# Fitting a minibinder to a putative TonB box-like protein

This site on a putative TonB box-like protein mixes aromatic and aliphatic side chains with polar groups and exposed backbone. A binder has to cover the oily surfaces while making up for the hydrogen bonds to water that buried polar groups lose.

Target sequence: MFYRHYKGNDYYVLGVVKQGVNPEKAKGYLSATHTETGHVQPVFLYENGFHANIDDSLILYIDTQGNYWLRPEEMFFEYVEVDGQSVRRFTPFNPRTMGGN

Starting binder sequence: EDFFFFLVLFAILLLPEKEFERTLRQVFREEGESEAYYSLERRFARAAYRKNRQGLGVKFLPQ

Modelled complex:
Amino acid sequence: MFYRHYKGNDYYVLGVVKQGVNPEKAKGYLSATHTETGHVQPVFLYENGFHANIDDSLILYIDTQGNYWLRPEEMFFEYVEVDGQSVRRFTPFNPRTMGGN
Amino acid sequence: EDFFFFLVLFAILLLPEKEFERTLRQVFREEGESEAYYSLERRFARAAYRKNRQGLGVKFLPQ
């Protein structure tokens, strides 16, 4: 699902990362940067989702440069104050409305 | 179908470039589409593909 950050950048959400890693189920892995700690950590690709050694619910997403990110789920969906206005940090959009802003 | 989309995406990252591009256009084709409409999905997929070619992207484990 496509999201636009309130500063205007576009991202694609890949899913919610589940706790716990079983190496026998991993088909692959990627490195993602945690937005709040700056740490890079592996995220394991299962047949039907993403798993990592985590203790929080994290959103996995990709930017337009091909970098992978992890962000706390509550933070991803929260509202922020911009110029006295309450706006979503990330707003879902449908790219089929490309004439829109 | 979002799960199916990401699984297909990661599978195609191993393809030769011509096969990747052909598959990318086929997978992200939707009814009533415009070329600009598909460009954003393709842009993210191409960015991931480029990273993989540089050795900086998704790593696949032997099965």
């Amino acid at each position: 699902m496509f999201y636009r950050h309130y500063k205007g950048n576009d991202y694609y959400v890949l899913g919610v990362v589940k706790q716990g890693v079983n190496p026998e189920k991993a088909k692959g892995y990627l490195s993602a940067t945690h937005t709040e700690t700056g740490h890079v950590q592996p995220v394991f690709l299962y047949e039907n989702g993403f798993h990592a050694n985590i203790d929080d619910s994290l959103i996995l997403y990709i930017d337009t440069q091909g970098n992978y990110w992890l962000r706390p789920e509550e933070m991803f969906f929260e509202y922020v104050e911009v110029d006295g206005q309450s706006v979503r940090r990330f707003t879902p959009f449908n790219p089929r409305t490309m004439g829109g802003n | 179908e979002d799960f199916f989309f990401f699984l297909v995406l990661f599978a195609i990252l191993l393809l030769p470039e011509k096969e990747f591009e052909r598959t990318l256009r086929q997978v992200f084709r939707e009814e009533g589409e415009s070329e600009a409409y598909y460009s954003l999905e393709r842009r993210f997929a191409r960015a991931a593909y480029r990273k993989n070619r540089q050795g900086l992207g998704v790593k696949f484990l032997p099965q």

The 63-residue binder meets the target through helix 1, helix 3 and a C-terminal loop. Each round makes one change to the template, the best binder so far. However plausible, all structures and binding effects here are computed, not measured.

## The C-terminal loop and the flank of helix 3

Round 1. Binder Val58, in the loop, rests against target Leu30 and Tyr68. What does isoleucine in place of Val58 do?

Result: Predicted affinity holds steady, and the template keeps valine. Isoleucine touches the same two residues, so its extra carbon probably adds little. New contacts elsewhere, from binder Phe6 and Tyr38, bring no evident benefit.

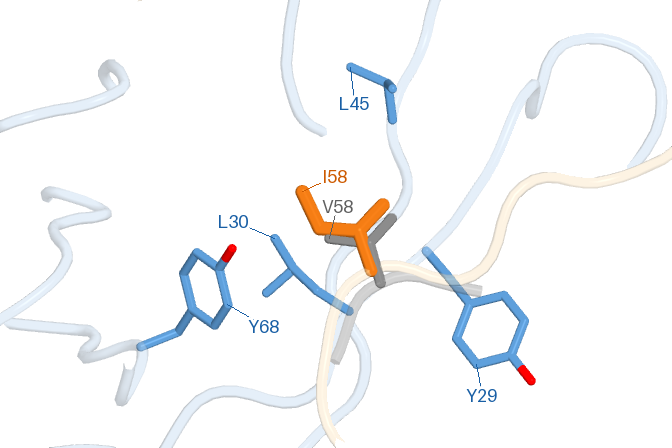
Isoleucine (orange) in place of Val58 (gray), with target Tyr29, Leu30, Leu45 and Tyr68 in blue. Dashes in these pictures mark polar contacts in a single prediction; only those that persist from model to model count as bonds in the text.

Round 2. On helix 3, binder Ala47 touches target Gln65. How does arginine in place of Ala47 fare?

Result: The change is predicted to diminish binding, so alanine stays. Arginine still reaches only Gln65, while binder Gln63 shifts its hydrogen bond from target Lys27 to the Ala26 backbone. Confining a long, charged side chain without a new partner may be the cost.

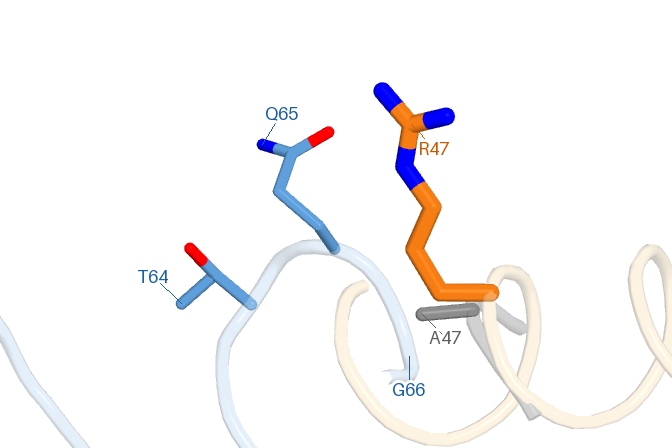
Arginine in place of Ala47, beside target Thr64, Gln65 and Gly66.

Round 3. Binder Leu61, in the loop, lies across target Ala26, Lys27, Gly28 and Tyr29, sharing a backbone hydrogen bond with Lys27. What follows from alanine in place of Leu61?

Result: Predicted affinity falls, and leucine is retained. Alanine keeps the backbone bond but touches only Lys27, and binder Gln63 loses its hydrogen bond to that residue. A methyl group apparently gives up contact and offers nothing in exchange.

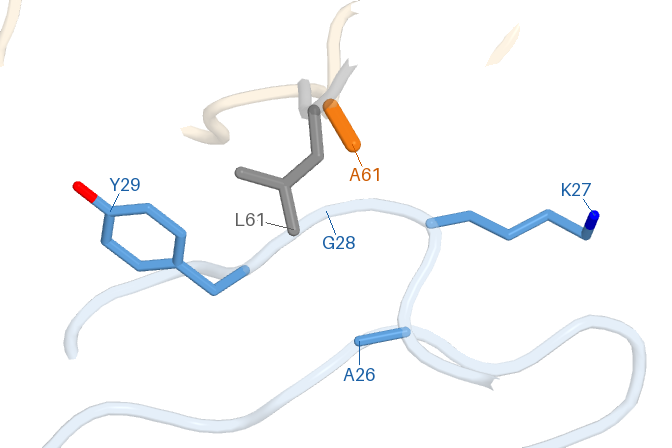
Alanine in place of Leu61, with target Ala26 through Tyr29.

Round 4. Against that same target stretch, what about phenylalanine in place of Leu61?

Result: Binding is predicted to stay about level, leaving the template unchanged. The ring preserves leucine's contacts and also reaches the target's Phe44, but binder Gln63 again loses its bond to target Lys27. Gain and loss may cancel.

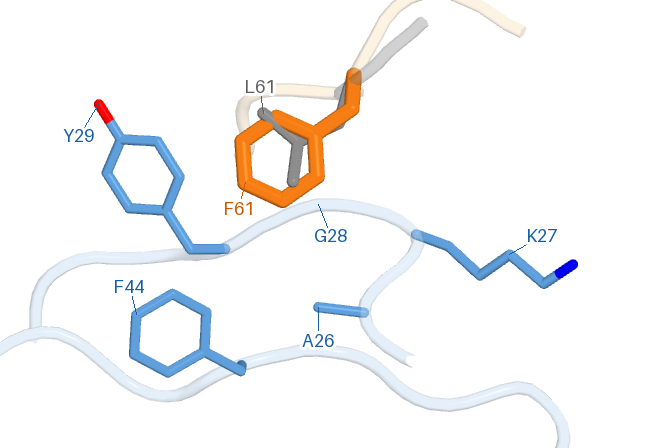
Phenylalanine in place of Leu61, with target Ala26 through Tyr29 and target Phe44.

## Side chains facing the target's strands

Round 5. The binder's own Phe44, on helix 3, nestles among target Phe2, Asp10, Tyr11, Tyr12, Ile62, Asp63 and Thr64. What happens with tryptophan in place of Phe44?

Result: Predicted affinity falls, so phenylalanine remains. Tryptophan keeps all those neighbors and adds hydrogen bonding to the backbone of target Ile62 and Asp63. The contacts alone do not explain the decline; perhaps the larger ring fits the pocket awkwardly.

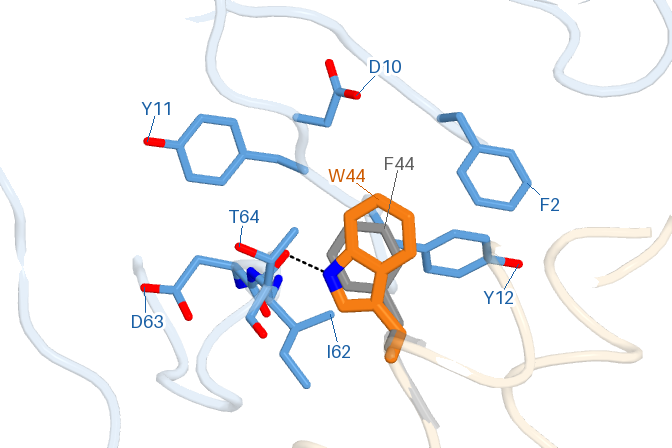
Tryptophan in place of Phe44, among target Phe2, Asp10 through Tyr12, and Ile62 through Thr64.

Round 6. Where the binder's loop meets target Leu30 and Tyr68, what is the effect of glutamate in place of Val58?

Result: This is predicted to diminish binding sharply and is discarded. The binder cannot be placed reliably, so its new contacts are unknown. A likely cause is the expense of stripping water from a carboxylate against a hydrophobic patch.

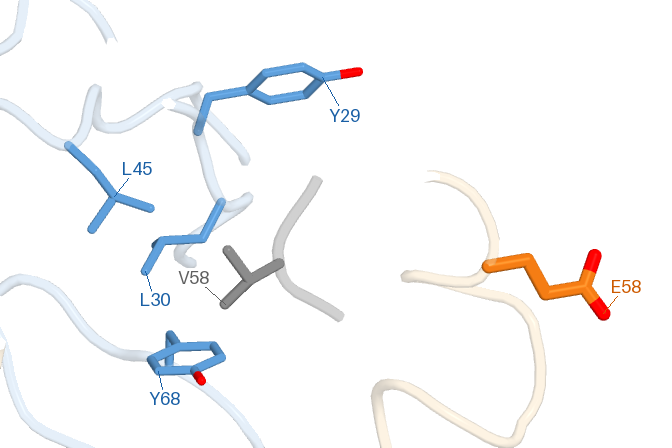
Glutamate in place of Val58, overlaid on the template's pose near target Tyr29, Leu30, Leu45 and Tyr68.

Round 7. Binder Phe44 occupies the pocket that includes target Phe2, Tyr12 and Ile62. How does arginine in place of Phe44 compare?

Result: Predicted affinity falls steeply, and the template stands. No dependable bound arrangement emerges. Presumably a flexible, charged chain cannot reproduce the ring's fit among aromatic and aliphatic neighbors.

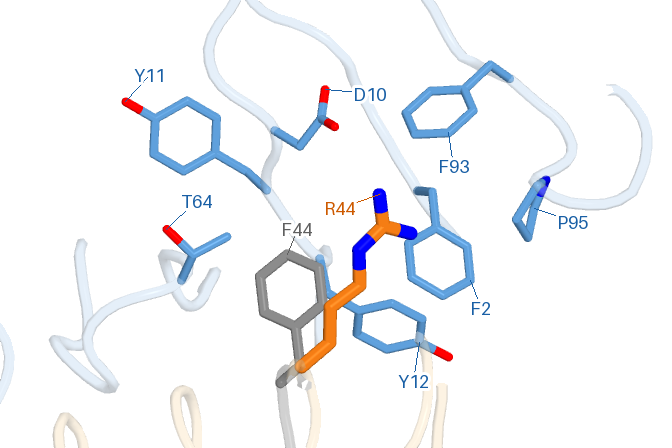
Arginine in place of Phe44, overlaid on the template's pose, with target residues including Phe2, Tyr12 and Phe93.

Round 8. Binder Phe60, in the loop, only grazes target Lys27 and Gly28. What does tryptophan in place of Phe60 bring?

Result: There is no clear shift in predicted affinity, and the change is not kept. Tryptophan settles against target Lys27 and Leu45, while binder Gln63 loses its hydrogen bond to Lys27. The added packing may merely offset that loss.

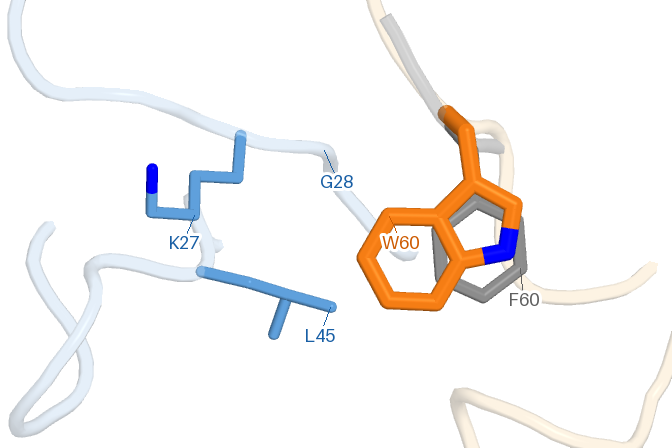
Tryptophan in place of Phe60, near target Lys27, Gly28 and Leu45.

## Along helix 3

Round 9. Binder Glu41 leans on target Phe2. What comes of leucine in place of Glu41?

Result: The change is predicted to boost binding and enters the template. Leucine contacts both Phe2 and Tyr12 of the target, whose rings probably suit a hydrocarbon better than a carboxylate. Helix 1 may contribute too: binder Asp2 now hydrogen-bonds to target Tyr12, and binder Phe5 reaches target Leu14. Meanwhile, binder Arg43 loses contact with target Thr64, and binder Gln63 loses its bond to target Lys27.

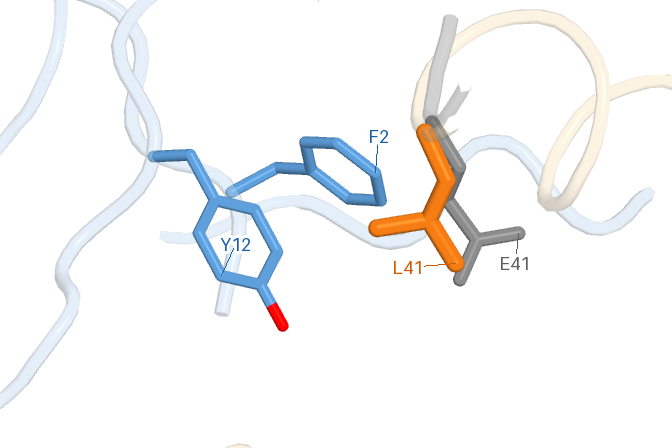
Leucine in place of Glu41, beside target Phe2 and Tyr12.

Round 10. Binder Lys51 touches target Gly66 and hydrogen-bonds to target Asn67. How does asparagine in place of Lys51 perform?

Result: Predicted affinity is much the same, so lysine stays. The shorter amide bonds instead to the backbone of target Gln65 and Gly66, suggesting that one polar arrangement can substitute for another here.

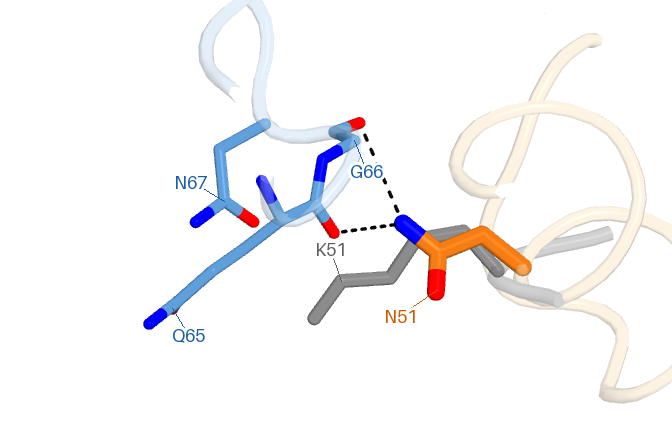
Asparagine in place of Lys51, with target Gln65, Gly66 and Asn67.

Round 11. In the current template, binder Tyr37 sits against target Phe2 and Pro95. What about leucine in place of Tyr37?

Result: The predicted effect is neutral, and tyrosine is retained. Leucine holds both contacts and adds target Arg96, so an aromatic ring seems dispensable at this position.

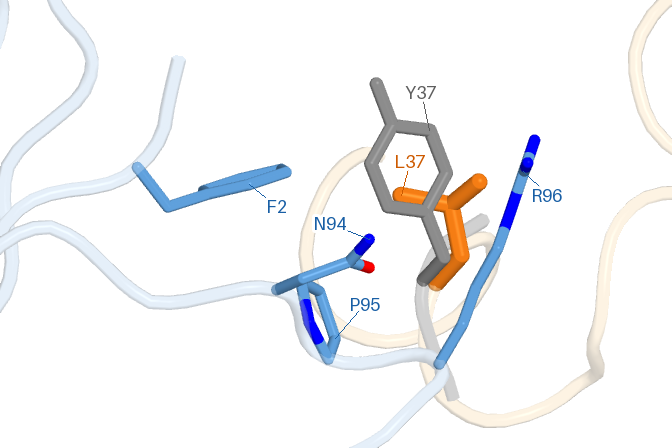
Leucine in place of Tyr37, near target Phe2, Asn94, Pro95 and Arg96.

## The strand edge and the aromatic patch

Round 12. Binder Leu61 still spans target Ala26 through Tyr29. What happens with asparagine in place of Leu61?

Result: Predicted binding is essentially unchanged, and leucine stays. Like alanine, asparagine packs only against target Lys27 and keeps the backbone bond, but it also hydrogen-bonds to the backbone of target Ala26. That bond may supply the compensation alanine lacks.

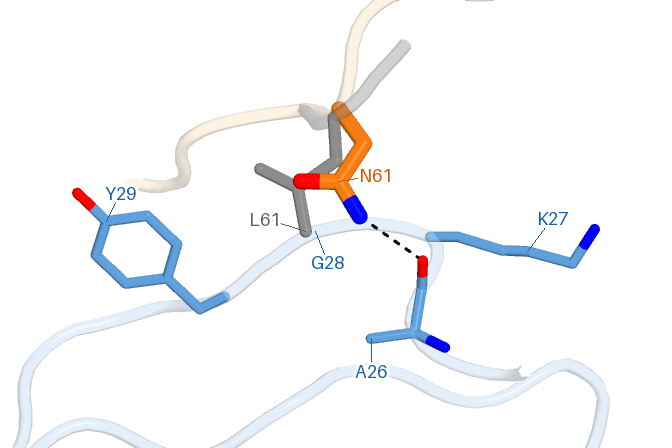
Asparagine in place of Leu61, alongside target Ala26 through Tyr29.

Round 13. Binder Phe44 bridges target Phe2 and the strand segments Asp10 to Tyr12 and Ile62 to Thr64. What does serine in place of Phe44 do?

Result: A large fall in predicted affinity rules the change out. Serine merely brushes target Ile62, Asp63 and Thr64, probably leaving the pocket mostly empty. Binder Asp2 and Phe5 also lose packing against target Tyr12 and Leu14, respectively.

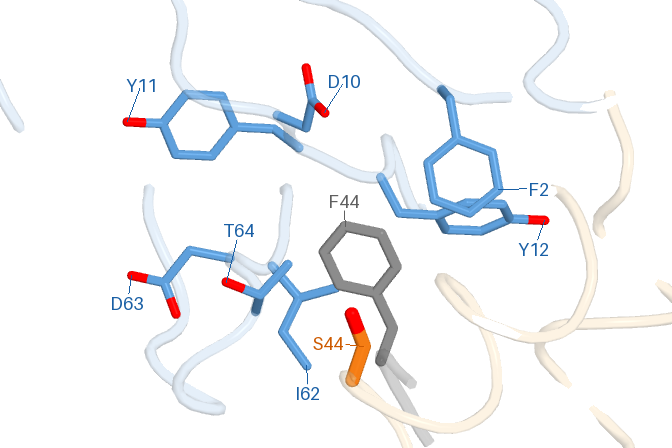
Serine in place of Phe44, with target Phe2, Asp10 through Tyr12, and Ile62 through Thr64.

Round 14. Binder Leu41 contacts target Phe2 and Tyr12. How does arginine in place of Leu41 fare?

Result: Arginine is predicted to diminish binding, so leucine remains. Like the original glutamate, it touches Phe2 but misses Tyr12. With either charge trailing leucine, this spot appears to prefer nonpolar packing.

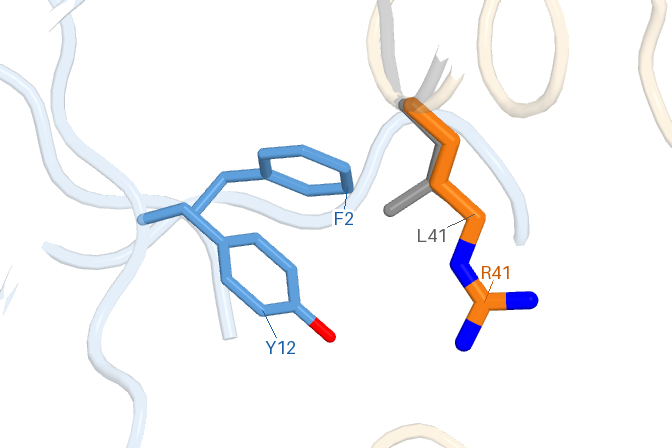
Arginine in place of Leu41, beside target Phe2 and Tyr12.

Round 15. Binder Phe60 makes only glancing contact with target Lys27 and Gly28. What follows from leucine in place of Phe60?

Result: Predicted affinity rises, and this design becomes the template. Leucine skims the same residues just as lightly, and binder Phe5 loses contact with target Leu14, so the contacts do not account for the gain.

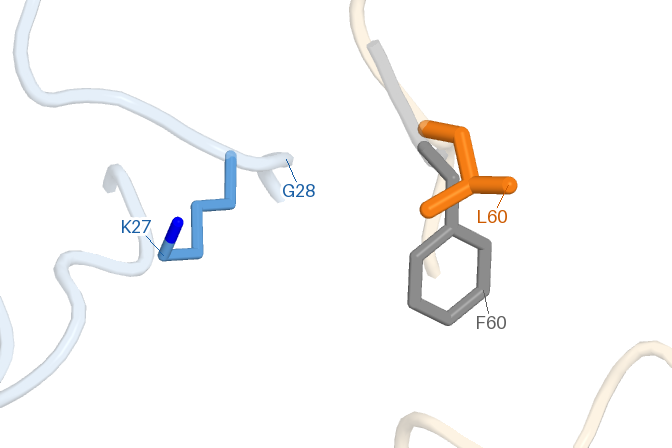
Leucine in place of Phe60, near target Lys27 and Gly28.

Round 16. Binder Val58 now rests on target Leu30 alone. What is the effect of lysine in place of Val58?

Result: Lysine is predicted to diminish binding greatly, and valine is kept. The new residue finds no lasting contact, binder Lys59 loses its backbone hydrogen bond to target Tyr29, and binder Leu61 leaves target Ala26. Together with the glutamate result, this suggests that a nonpolar side chain here holds the loop against the strand.

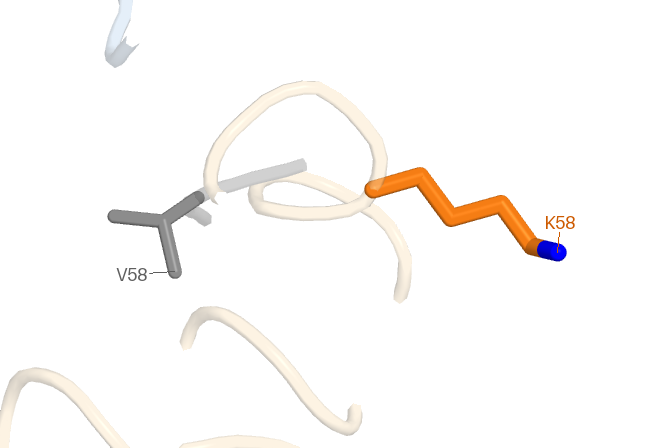
Lysine in place of Val58, with the template overlaid on the new pose and no target residue near enough to draw.

## The whole interface

The best design carries leucine in place of Glu41 and leucine in place of Phe60. Its predicted affinity exceeds that of the starting binder, and its interface is modelled with moderate confidence.

Final binder sequence: EDFFFFLVLFAILLLPEKEFERTLRQVFREEGESEAYYSLLRRFARAAYRKNRQGLGVKLLPQ

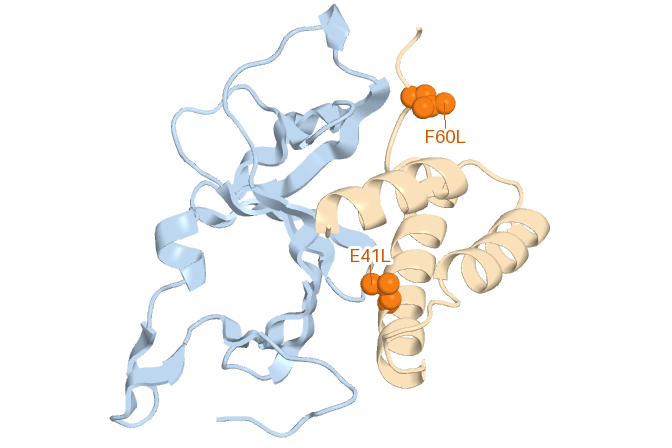
The final complex, with the target pale blue, the binder pale orange and the changed side chains as orange spheres.

On binder helix 3, the predictions favor phenylalanine at 44, filling the pocket around target Phe2, Tyr12 and Ile62, with leucine beside it at 41 and alanine over arginine at 47. Position 37 accepts tyrosine or leucine, and 51 accepts lysine or asparagine as a hydrogen-bonding partner. Helix 1 lays phenylalanines over target Tyr12, Leu14, Leu45 and Phe50, though no round tests them.

In the binder's loop, the predictions favor valine or isoleucine at 58 against target Leu30, leucine at 60, and intact backbone bonds from positions 59 and 61 to target Tyr29 and Lys27. Position 61 does best with a side chain that either packs broadly or adds a hydrogen bond. The choices to avoid, by these predictions, are alanine at 61, charge at 41, tryptophan at 44 and, above all, charge at 58 or arginine or serine at 44.